# Nanobody variants against restriction endonuclease subunit S

The starting design is a nanobody that sits across helices and neighbouring loops of restriction endonuclease subunit S from Gammaproteobacteria. Every structure and outcome here is computed, and none comes from an experiment.

Target: MGELALKSEAGWSPQCENTPRSGDQWGVLKISAVTWGEYQPEENKALPAHLSPREEFEVKENDFLISRANTAELVARSVVVPEKTPGNLMLSDKIIRFEFSSLVSAHYISLVNNSIFSREYYKEVAGGTSSSMKNVSRNQVSELLIGLPGYNEQLKIVKNIAKYIQICEVLTSQIKSAQQTQLHLADALTDAAIN

Starting design: EVQLVESGGGLVQPGGSLRLSCAASGFKSGIRNMSWVRQAPGKGLEWVATIFESYGVIDYVDSVKGRFTISRDNAKKSLYLQMNSLRAEDTAVYYCAKYPIIPGPGNSYYRGQGTLVTVSS

Predicted complex (target, then binder):
Amino acid sequence: MGELALKSEAGWSPQCENTPRSGDQWGVLKISAVTWGEYQPEENKALPAHLSPREEFEVKENDFLISRANTAELVARSVVVPEKTPGNLMLSDKIIRFEFSSLVSAHYISLVNNSIFSREYYKEVAGGTSSSMKNVSRNQVSELLIGLPGYNEQLKIVKNIAKYIQICEVLTSQIKSAQQTQLHLADALTDAAIN
Amino acid sequence: EVQLVESGGGLVQPGGSLRLSCAASGFKSGIRNMSWVRQAPGKGLEWVATIFESYGVIDYVDSVKGRFTISRDNAKKSLYLQMNSLRAEDTAVYYCAKYPIIPGPGNSYYRGQGTLVTVSS
């Protein structure tokens, strides 16, 4: 992962209000904003009026965001920030932003990063003293091995995998609601499509 | 509380058009990643269309390409399916659905109650 990036940075975590920002307030993203494969801008804490925002950490469209602290199952999950996203949101120190070269689709990297192969890597390397809070270093995230096909093939892979995830989720939902097999099936299809 | 409510179904002649709507509430991530699925009488569930903004993808089952258009309004929390050139084989109950990218607490599969579309002379 790190060899594909032009740069990476973590944000900052000042003492914030326990409620989301509103109006023209600034907010700092919670880990839950990036945990579930979809960017959740409502998952933030408002910056108190006496603190000035650090605009260098503002979240922008197409940012690749990855958490470095969570449970073992959820640490190092990633999202790509969509277009037309709310402004005035900053990275926390628990969220790493990667900027990739033009040869790299952030959507492709996020898909691979959330695959079962990458999950097993992060579970293996994650540290910490609590079962509820594990950490990965920026260096450990950067050391994830990612196969990089040509840019147009990355886009084809993303489209095909998204289609297969959808089909598998429809089929899975008909059989049962209690099992969490959807992510496992998606990861298997991702691995098959890449190889 | 998460809810998905479909509307806009009804009886239409072959070659006609309908616009289905889905009102969404209670989603933390909004409605950027949503699908339409359908179930014809006596048949299993069939995927129809998906908008996966997290992957930059909009796609359709081959049988509806060029006739159906999925769209959304994230501010209104509404998903739409514009159905043109309807055929008898499009007769089904239509559901909007949200599939989790990564399943977990509060991020599950959700599907509405459906709206019936009947294409008949």
């Amino acid at each position: 992962m790190g060899e594909l990036a032009l740069k990476s940075e973590a944000g900052w975590s000042p003492q914030c209000e326990n409620t989301p920002r509103s109006g023209d307030q600034w907010g700092v993203l919670k880990i839950s904003a990036v945990t579930w494969g979809e960017y959740q801008p409502e998952e933030n804490k408002a910056l108190p009026a006496h603190l000035s925002p650090r605009e260098e950490f503002e979240v922008k469209e197409n940012d690749f965001l990855i958490s470095r602290a969570n449970t073992a199952e959820l640490v190092a999950r990633s999202v790509v920030v969509p277009e037309k996203t709310p402004g005035n949101l900053m990275l926390s120190d628990k969220i790493i932003r990667f900027e990739f070269s033009s040869l790299v689709s952030a959507h492709y990297i996020s898909l691979v990063n959330n695959s079962i192969f990458s999950r097993e890597y992060y579970k293996e390397v994650a540290g910490g003293t609590s079962s509820s809070m594990k950490n990965v270093s920026r260096n450990q995230v950067s050391e994830l091995l990612i196969g990089l096909p040509g840019y147009n093939e990355q886009l084809k892979i993303v489209k095909n995998i998204a289609k297969y995830i959808q089909i598998c989720e429809v089929l899975t939902s008909q059989i049962k609601s209690a099992q969490q097999t959807q992510l496992h099936l998606a990861d298997a299809l991702t691995d098959a499509a890449i190889n | 509380e998460v809810q998905l409510v479909e509307s806009g179904g009804g009886l239409v002649q072959p070659g006609g058009s309908l616009r289905l709507s889905c009102a969404a509430s209670g989603f933390k991530s909004g409605i950027r990643n949503m699908s339409w699925v359908r179930q014809a009488p006596g048949k299993g569930l069939e995927w129809v269309a998906t908008i996966f903004e997290s992957y930059g993808v909009i796609d359709y089952v081959d049988s509806v390409k060029g006739r159906f258009t999925i769209s959304r309004d994230n501010a209104k929390k509404s998903l739409y399916l514009q159905m043109n050139s309807l055929r008898a084989e499009d007769t089904a109950v239509y559901y909007c659905a949200k599939y989790p990218i990564i399943p977990g607490p509060g991020n599950s599969y959700y599907r509405g109650q459906g709206t019936l579309v009947t294409v008949s002379s």

Residues are numbered sequentially along each chain, not by an antibody scheme. The binder's CDR1 meets the target loops around Glu38 and Pro82, while CDR2 and framework residues lie along the target helix bearing Gln166. CDR3 spans both regions, with Lys98 forming a salt bridge to target Glu38. This design is the first running best.

1. What does S29K do in CDR1? Prediction: Binding is expected to be far weaker. Binder Ser29 hydrogen-bonds to target Glu38 and rests against target Gln40. Lysine might seem suited to this acidic patch, but it yields no reliable pose, perhaps because it is too long for the space.

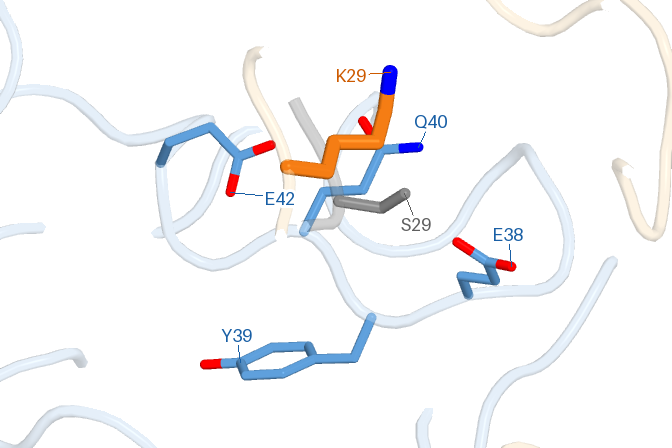
S29K near target Glu38, Gln40 and Glu42, with the old side chain gray, the new one orange and target residues blue. These views use one predicted model apiece and draw its polar contacts as dashes; some don't hold up in repeat predictions, and the text doesn't count them.

2. How does P105D fare in CDR3? Prediction: It ranks better and becomes the running best. Binder Pro105 lies against target Trp36, whereas aspartate forms a salt bridge with target Arg77. Binder Ile102 and Asn107 also leave that tryptophan, while binder Trp47 gains target Lys163 and Ile167. The charge pair and added helix packing plausibly outweigh the losses.

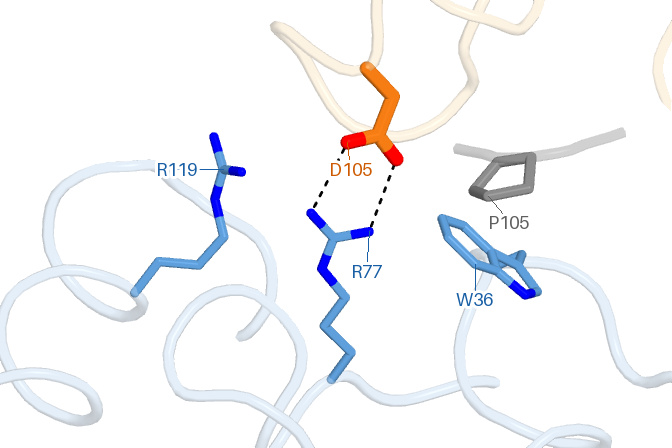
P105D with target Trp36, Arg77 and Arg119, the old binder overlaid on the new pose.

3. With Asp105 in place, what follows from Y99I? Prediction: Computed affinity falls sharply. Binder Tyr99, in CDR3, spreads over target Glu169, Val170 and Ser173. Isoleucine may cover too little of that helix in this background, though no dependable pose is available to confirm it.

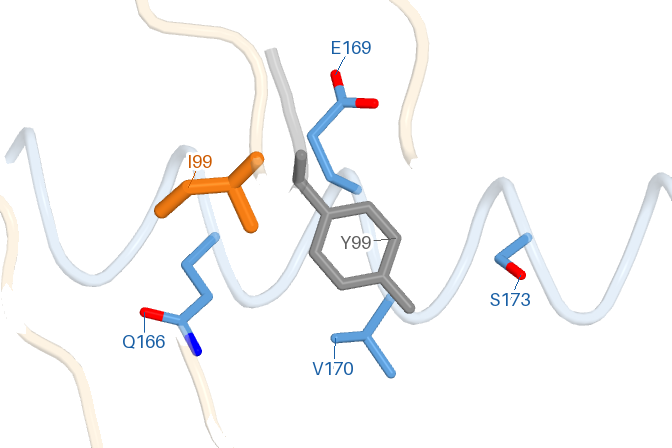
Y99I beside target Glu169, Val170 and Ser173.

4. What about the CDR3 pair Y99I/S108P? Prediction: This variant ranks far worse than the running best. Of the tyrosine's partners, binder Ile99 keeps only target Glu169, and neither serine nor proline at binder position 108 makes a lasting contact. Proline evidently does not rescue Y99I, and its own effect is unclear.

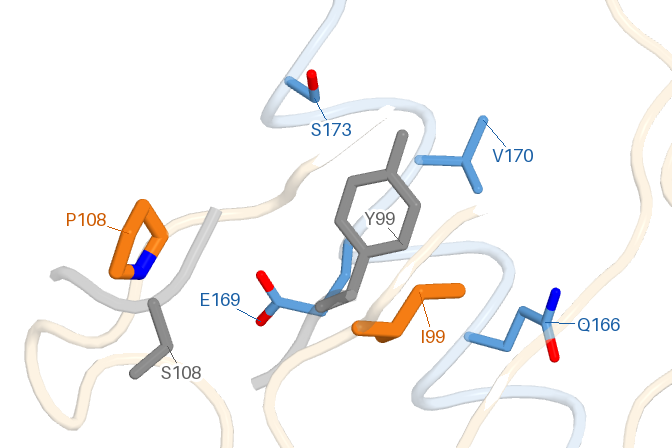
Y99I/S108P with target Gln166, Glu169, Val170 and Ser173.

5. How does CDR1 respond to S29Y? Prediction: The mutation is predicted to diminish binding greatly. Tyrosine retains a hydroxyl, but carries it much farther out than the serine that bonds to target Glu38. No credible pose emerges, and together with S29K this suggests limited room.

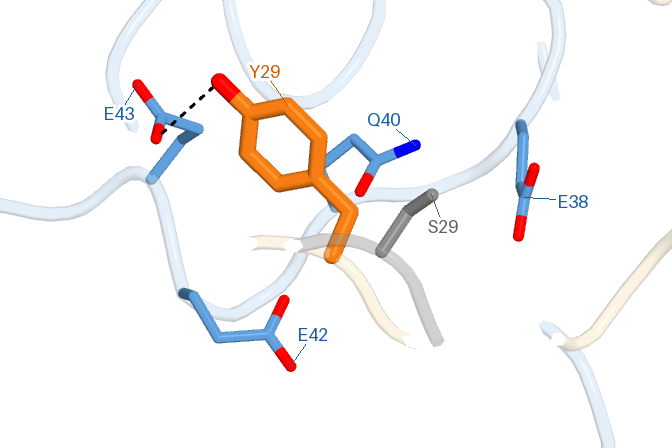
S29Y among target Glu38, Gln40, Glu42 and Glu43.

6. What is the effect of I102F in CDR3? Prediction: Modelled binding is much weaker. Binder Ile102 nestles against target Gly37, Arg77 and Asn114. Phenylalanine is also hydrophobic, but the variant cannot be placed with confidence, so a rigid ring may be the wrong shape here.

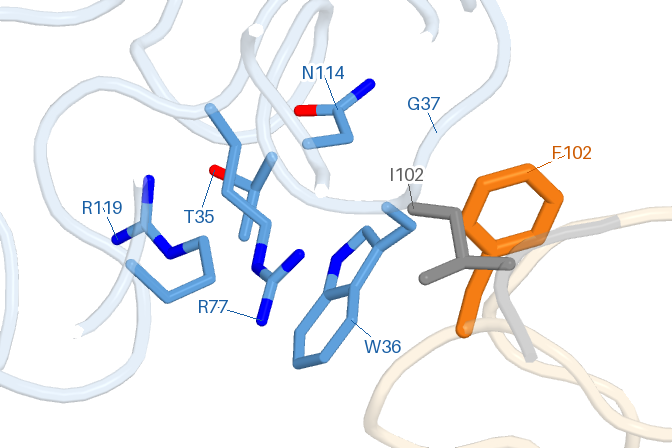
I102F near target Trp36, Gly37, Arg77 and Asn114.

7. Where does F52V/I101D rank? Prediction: It ranks far worse, without a trustworthy pose. Binder Phe52 in CDR2 covers target Ala162 and Gln166, and binder Ile101 in CDR3 touches target Gly37 and Glu38. Valine could leave a gap and aspartate could repel the glutamate, but their effects cannot be separated.

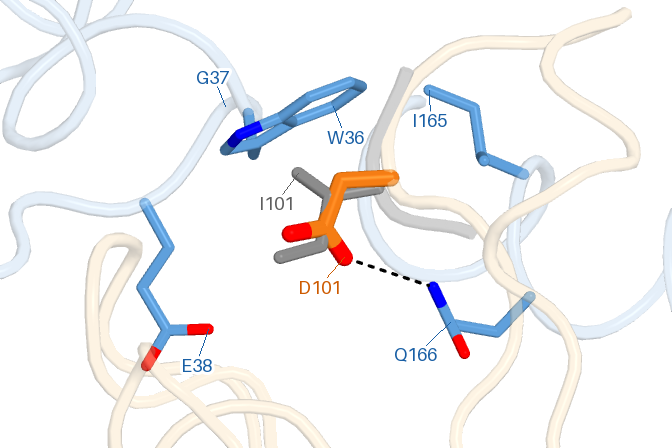
I101D with target Gly37, Glu38, Ile165 and Gln166.

8. What happens with I101T alone? Prediction: Expected affinity falls. Threonine keeps the contacts with target Gly37 and Glu38 and adds a hydrogen bond to the latter. CDR1 gains backbone hydrogen bonds to that loop, but binder Ser29 loses target Glu38 and Gln40. The new bonds apparently fail to repay this rearrangement or the loss of hydrophobic surface.

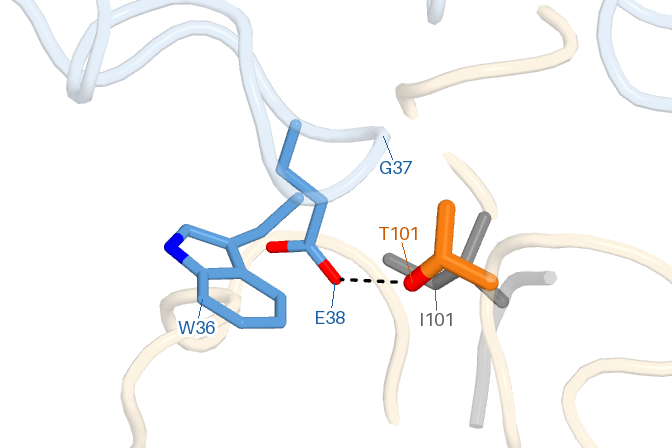
I101T beside target Trp36, Gly37 and Glu38.

9. How does F52L/D105P compare? Prediction: It is predicted to bind better and becomes the running best. Binder Leu52 keeps target Gln166 but releases target Ala162. Restoring binder Pro105 trades the salt bridge with target Arg77 for packing against target Trp36, which binder Ile102 also regains. Only F52L now distinguishes this design from the start, so leucine is favored over phenylalanine, possibly because it fits the helix more easily.

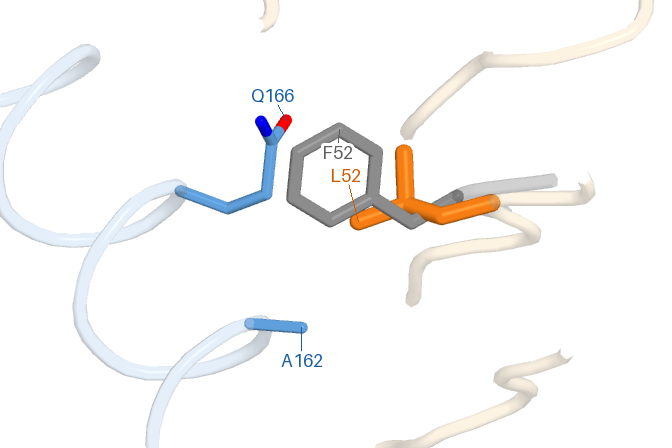
F52L against target Ala162 and Gln166.

10. Building on Leu52 and Pro105, what does G56H/D59W do in CDR2? Prediction: Computed binding is weaker. Binder position 56 only grazes the target with either residue. Binder Asp59 lies against target Lys159, whereas tryptophan reaches target Lys163, Gln166 and Ile167. Binder Trp47 loses that lysine and isoleucine, and binder Ser35 loses its bond to the glutamine, suggesting that the new ring displaces useful contacts. Neither mutation is tested alone.

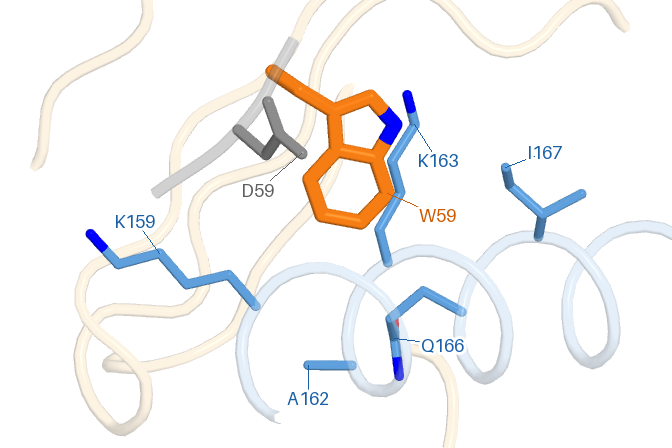
D59W along target Lys159, Lys163, Gln166 and Ile167.

11. What comes of P100Y in CDR3? Prediction: Modelled affinity falls steeply. Binder Pro100 merely brushes target Gln166 and Glu169, and tyrosine scarcely reaches target Glu38. Elsewhere, binder Leu45 loses its backbone hydrogen bond to target Gln174. Direct contacts explain little, so proline may matter for shaping the loop.

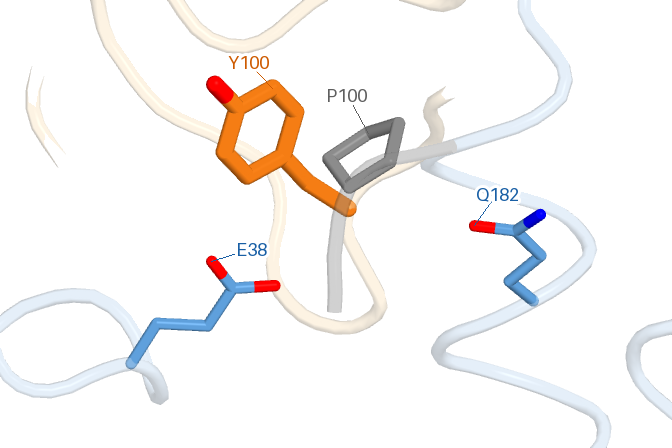
P100Y with target Glu38 and Gln182.

12. How is V57I received in CDR2? Prediction: It ranks far worse. Binder Val57 fits against target Val158, Lys159 and Ala162. Isoleucine loses the alanine, and binder Asp59 loses the lysine. So large a penalty for an extra methylene suggests a closely fitted site.

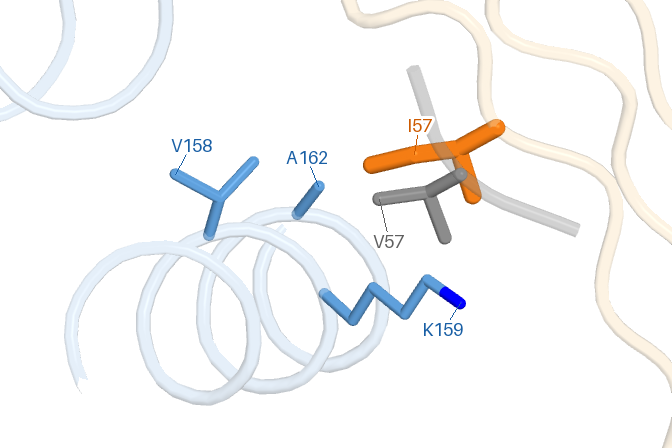
V57I against target Val158, Lys159 and Ala162.

13. And V57D at the same position? Prediction: This variant is predicted to bind far worse and has no convincing pose. Aspartate could in principle pair with target Lys159, but burying a charge beside target Val158 and Ala162 is probably costly. Both valine's shape and its nonpolar character appear to matter.

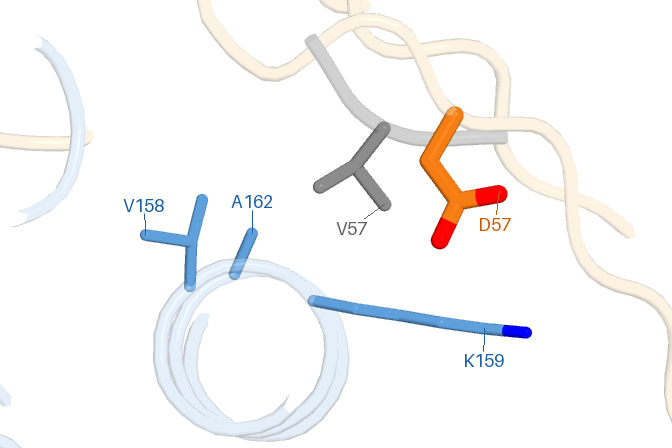
V57D beside target Val158, Lys159 and Ala162.

14. What does R32Y change in CDR1? Prediction: It is expected to diminish binding. Binder Arg32 rests on target Pro82 and hydrogen-bonds to the backbone of target Glu83 and Lys84. Tyrosine preserves only the packing, presumably because it lacks arginine's flexible reach and array of donors.

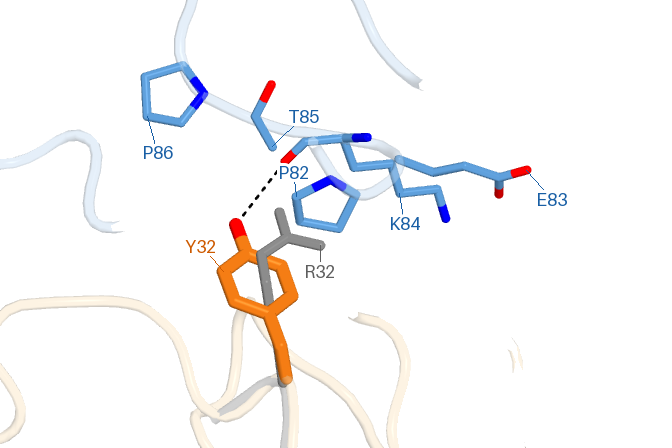
R32Y near target Pro82, Glu83 and Lys84.

15. How does Y99I fare on the current running best? Prediction: Computed affinity rises, and the mutation is carried forward. Binder Ile99 gives up target Val170, keeps target Glu169, and gains packing and a backbone hydrogen bond with target Gln166. Binder Thr50 also bonds to that glutamine, and binder Ile101 reaches target Ile165. In variant 3, the same mutation ranks far worse alongside binder Phe52 and Asp105. The smaller Leu52 may let the binder settle around the glutamine, but the change at position 105 could also be responsible.

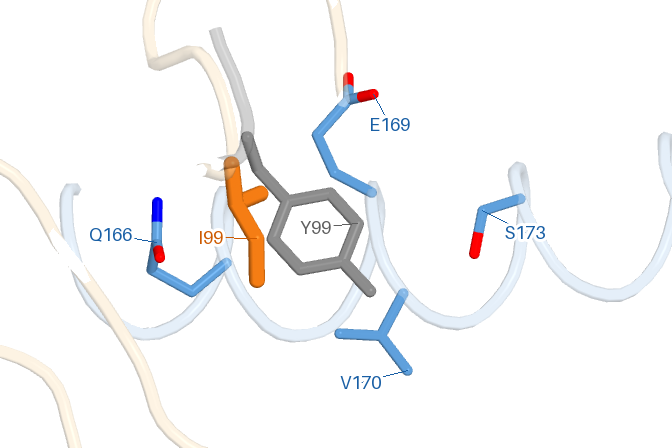
Y99I with target Gln166, Glu169, Val170 and Ser173.

16. With Ile99 retained, what does Y55W do in CDR2? Prediction: Modelled binding is about the same, and the running best stands. Binder Tyr55 touches target Leu111, and tryptophan extends to target His107 and Val158 as well. Binder Val57 loses that valine, however, so the larger ring may mostly redistribute packing.

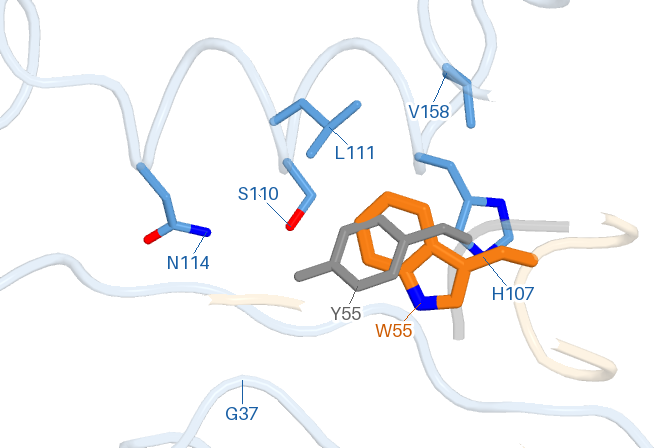
Y55W among target His107, Leu111 and Val158.

17. What results from S35Y at the end of CDR1? Prediction: Expected binding is far weaker. Binder Ser35 hydrogen-bonds to target Gln166, which other binder side chains already surround. Tyrosine gives no reliable pose, most likely because its ring crowds this cluster.

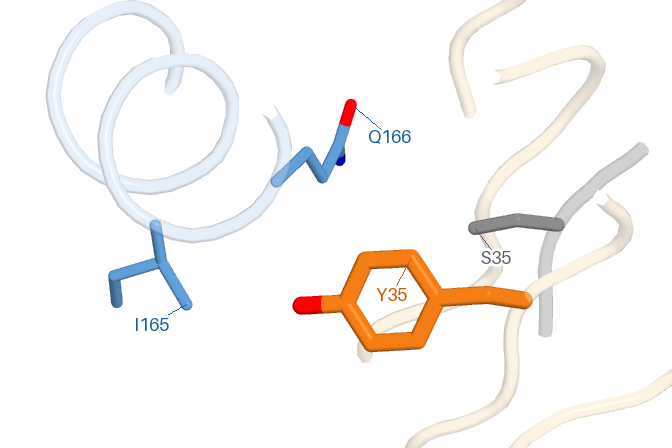
S35Y beside target Ile165 and Gln166.

18. How does N107S compare in CDR3? Prediction: It ranks about level and is not adopted. Binder Asn107 lies against target Trp36 and bonds to its backbone, whereas serine makes no persistent contact. Other hydrogen bonds shift: binder Arg32 loses its backbone partners, while the backbone of binder Pro100 gains target Gln166. These changes may offset one another.

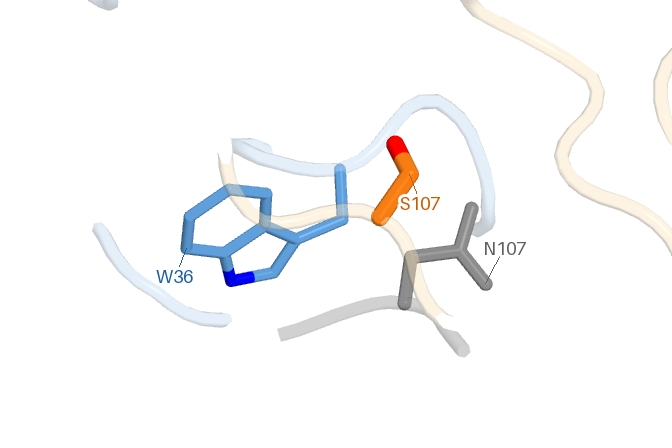
N107S next to target Trp36.

The best design overall is variant 15, which carries F52L/Y99I relative to the start. It ranks far better than the starting design, and its interface is predicted with moderate confidence.

Final design: EVQLVESGGGLVQPGGSLRLSCAASGFKSGIRNMSWVRQAPGKGLEWVATILESYGVIDYVDSVKGRFTISRDNAKKSLYLQMNSLRAEDTAVYYCAKIPIIPGPGNSYYRGQGTLVTVSS

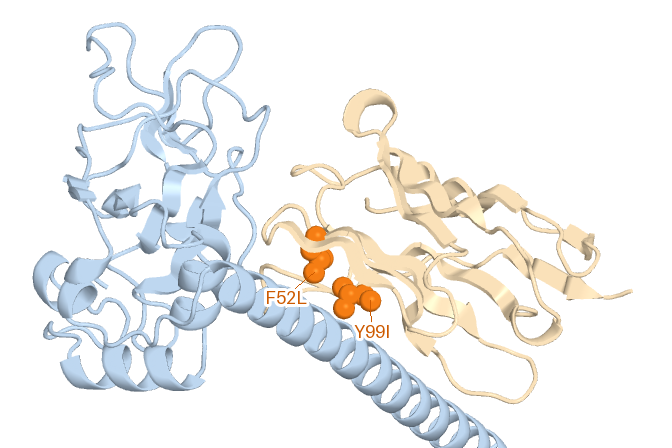
The final complex, with the target pale blue, the binder pale orange and the F52L/Y99I side chains as orange spheres.

The predictions favor a binder fitted closely around target Gln166, with small polar Ser35 and Thr50 supplying hydrogen bonds and Trp47, Leu52 and Ile99 supplying packing. Isoleucine at binder position 99 is favored only in the background with Leu52 and Pro105. Along the same helix, binder position 57 prefers compact, nonpolar valine. Toward the target loops, the favored binder keeps a small Ser29, the hydrogen-bonding Arg32, aliphatic Ile101 and Ile102, and the adjoining Pro100. Binder Lys98 retains its salt bridge to target Glu38, although no variant tests it.

Binder positions 55, 105 and 107 appear more tolerant. The predictions argue against bulky residues at binder positions 29 and 35, aromatic replacements at 32, 100 and 102, extra size or negative charge at 57, and polarity at 101. Added contacts appear to offer little when they displace those a neighbour already makes.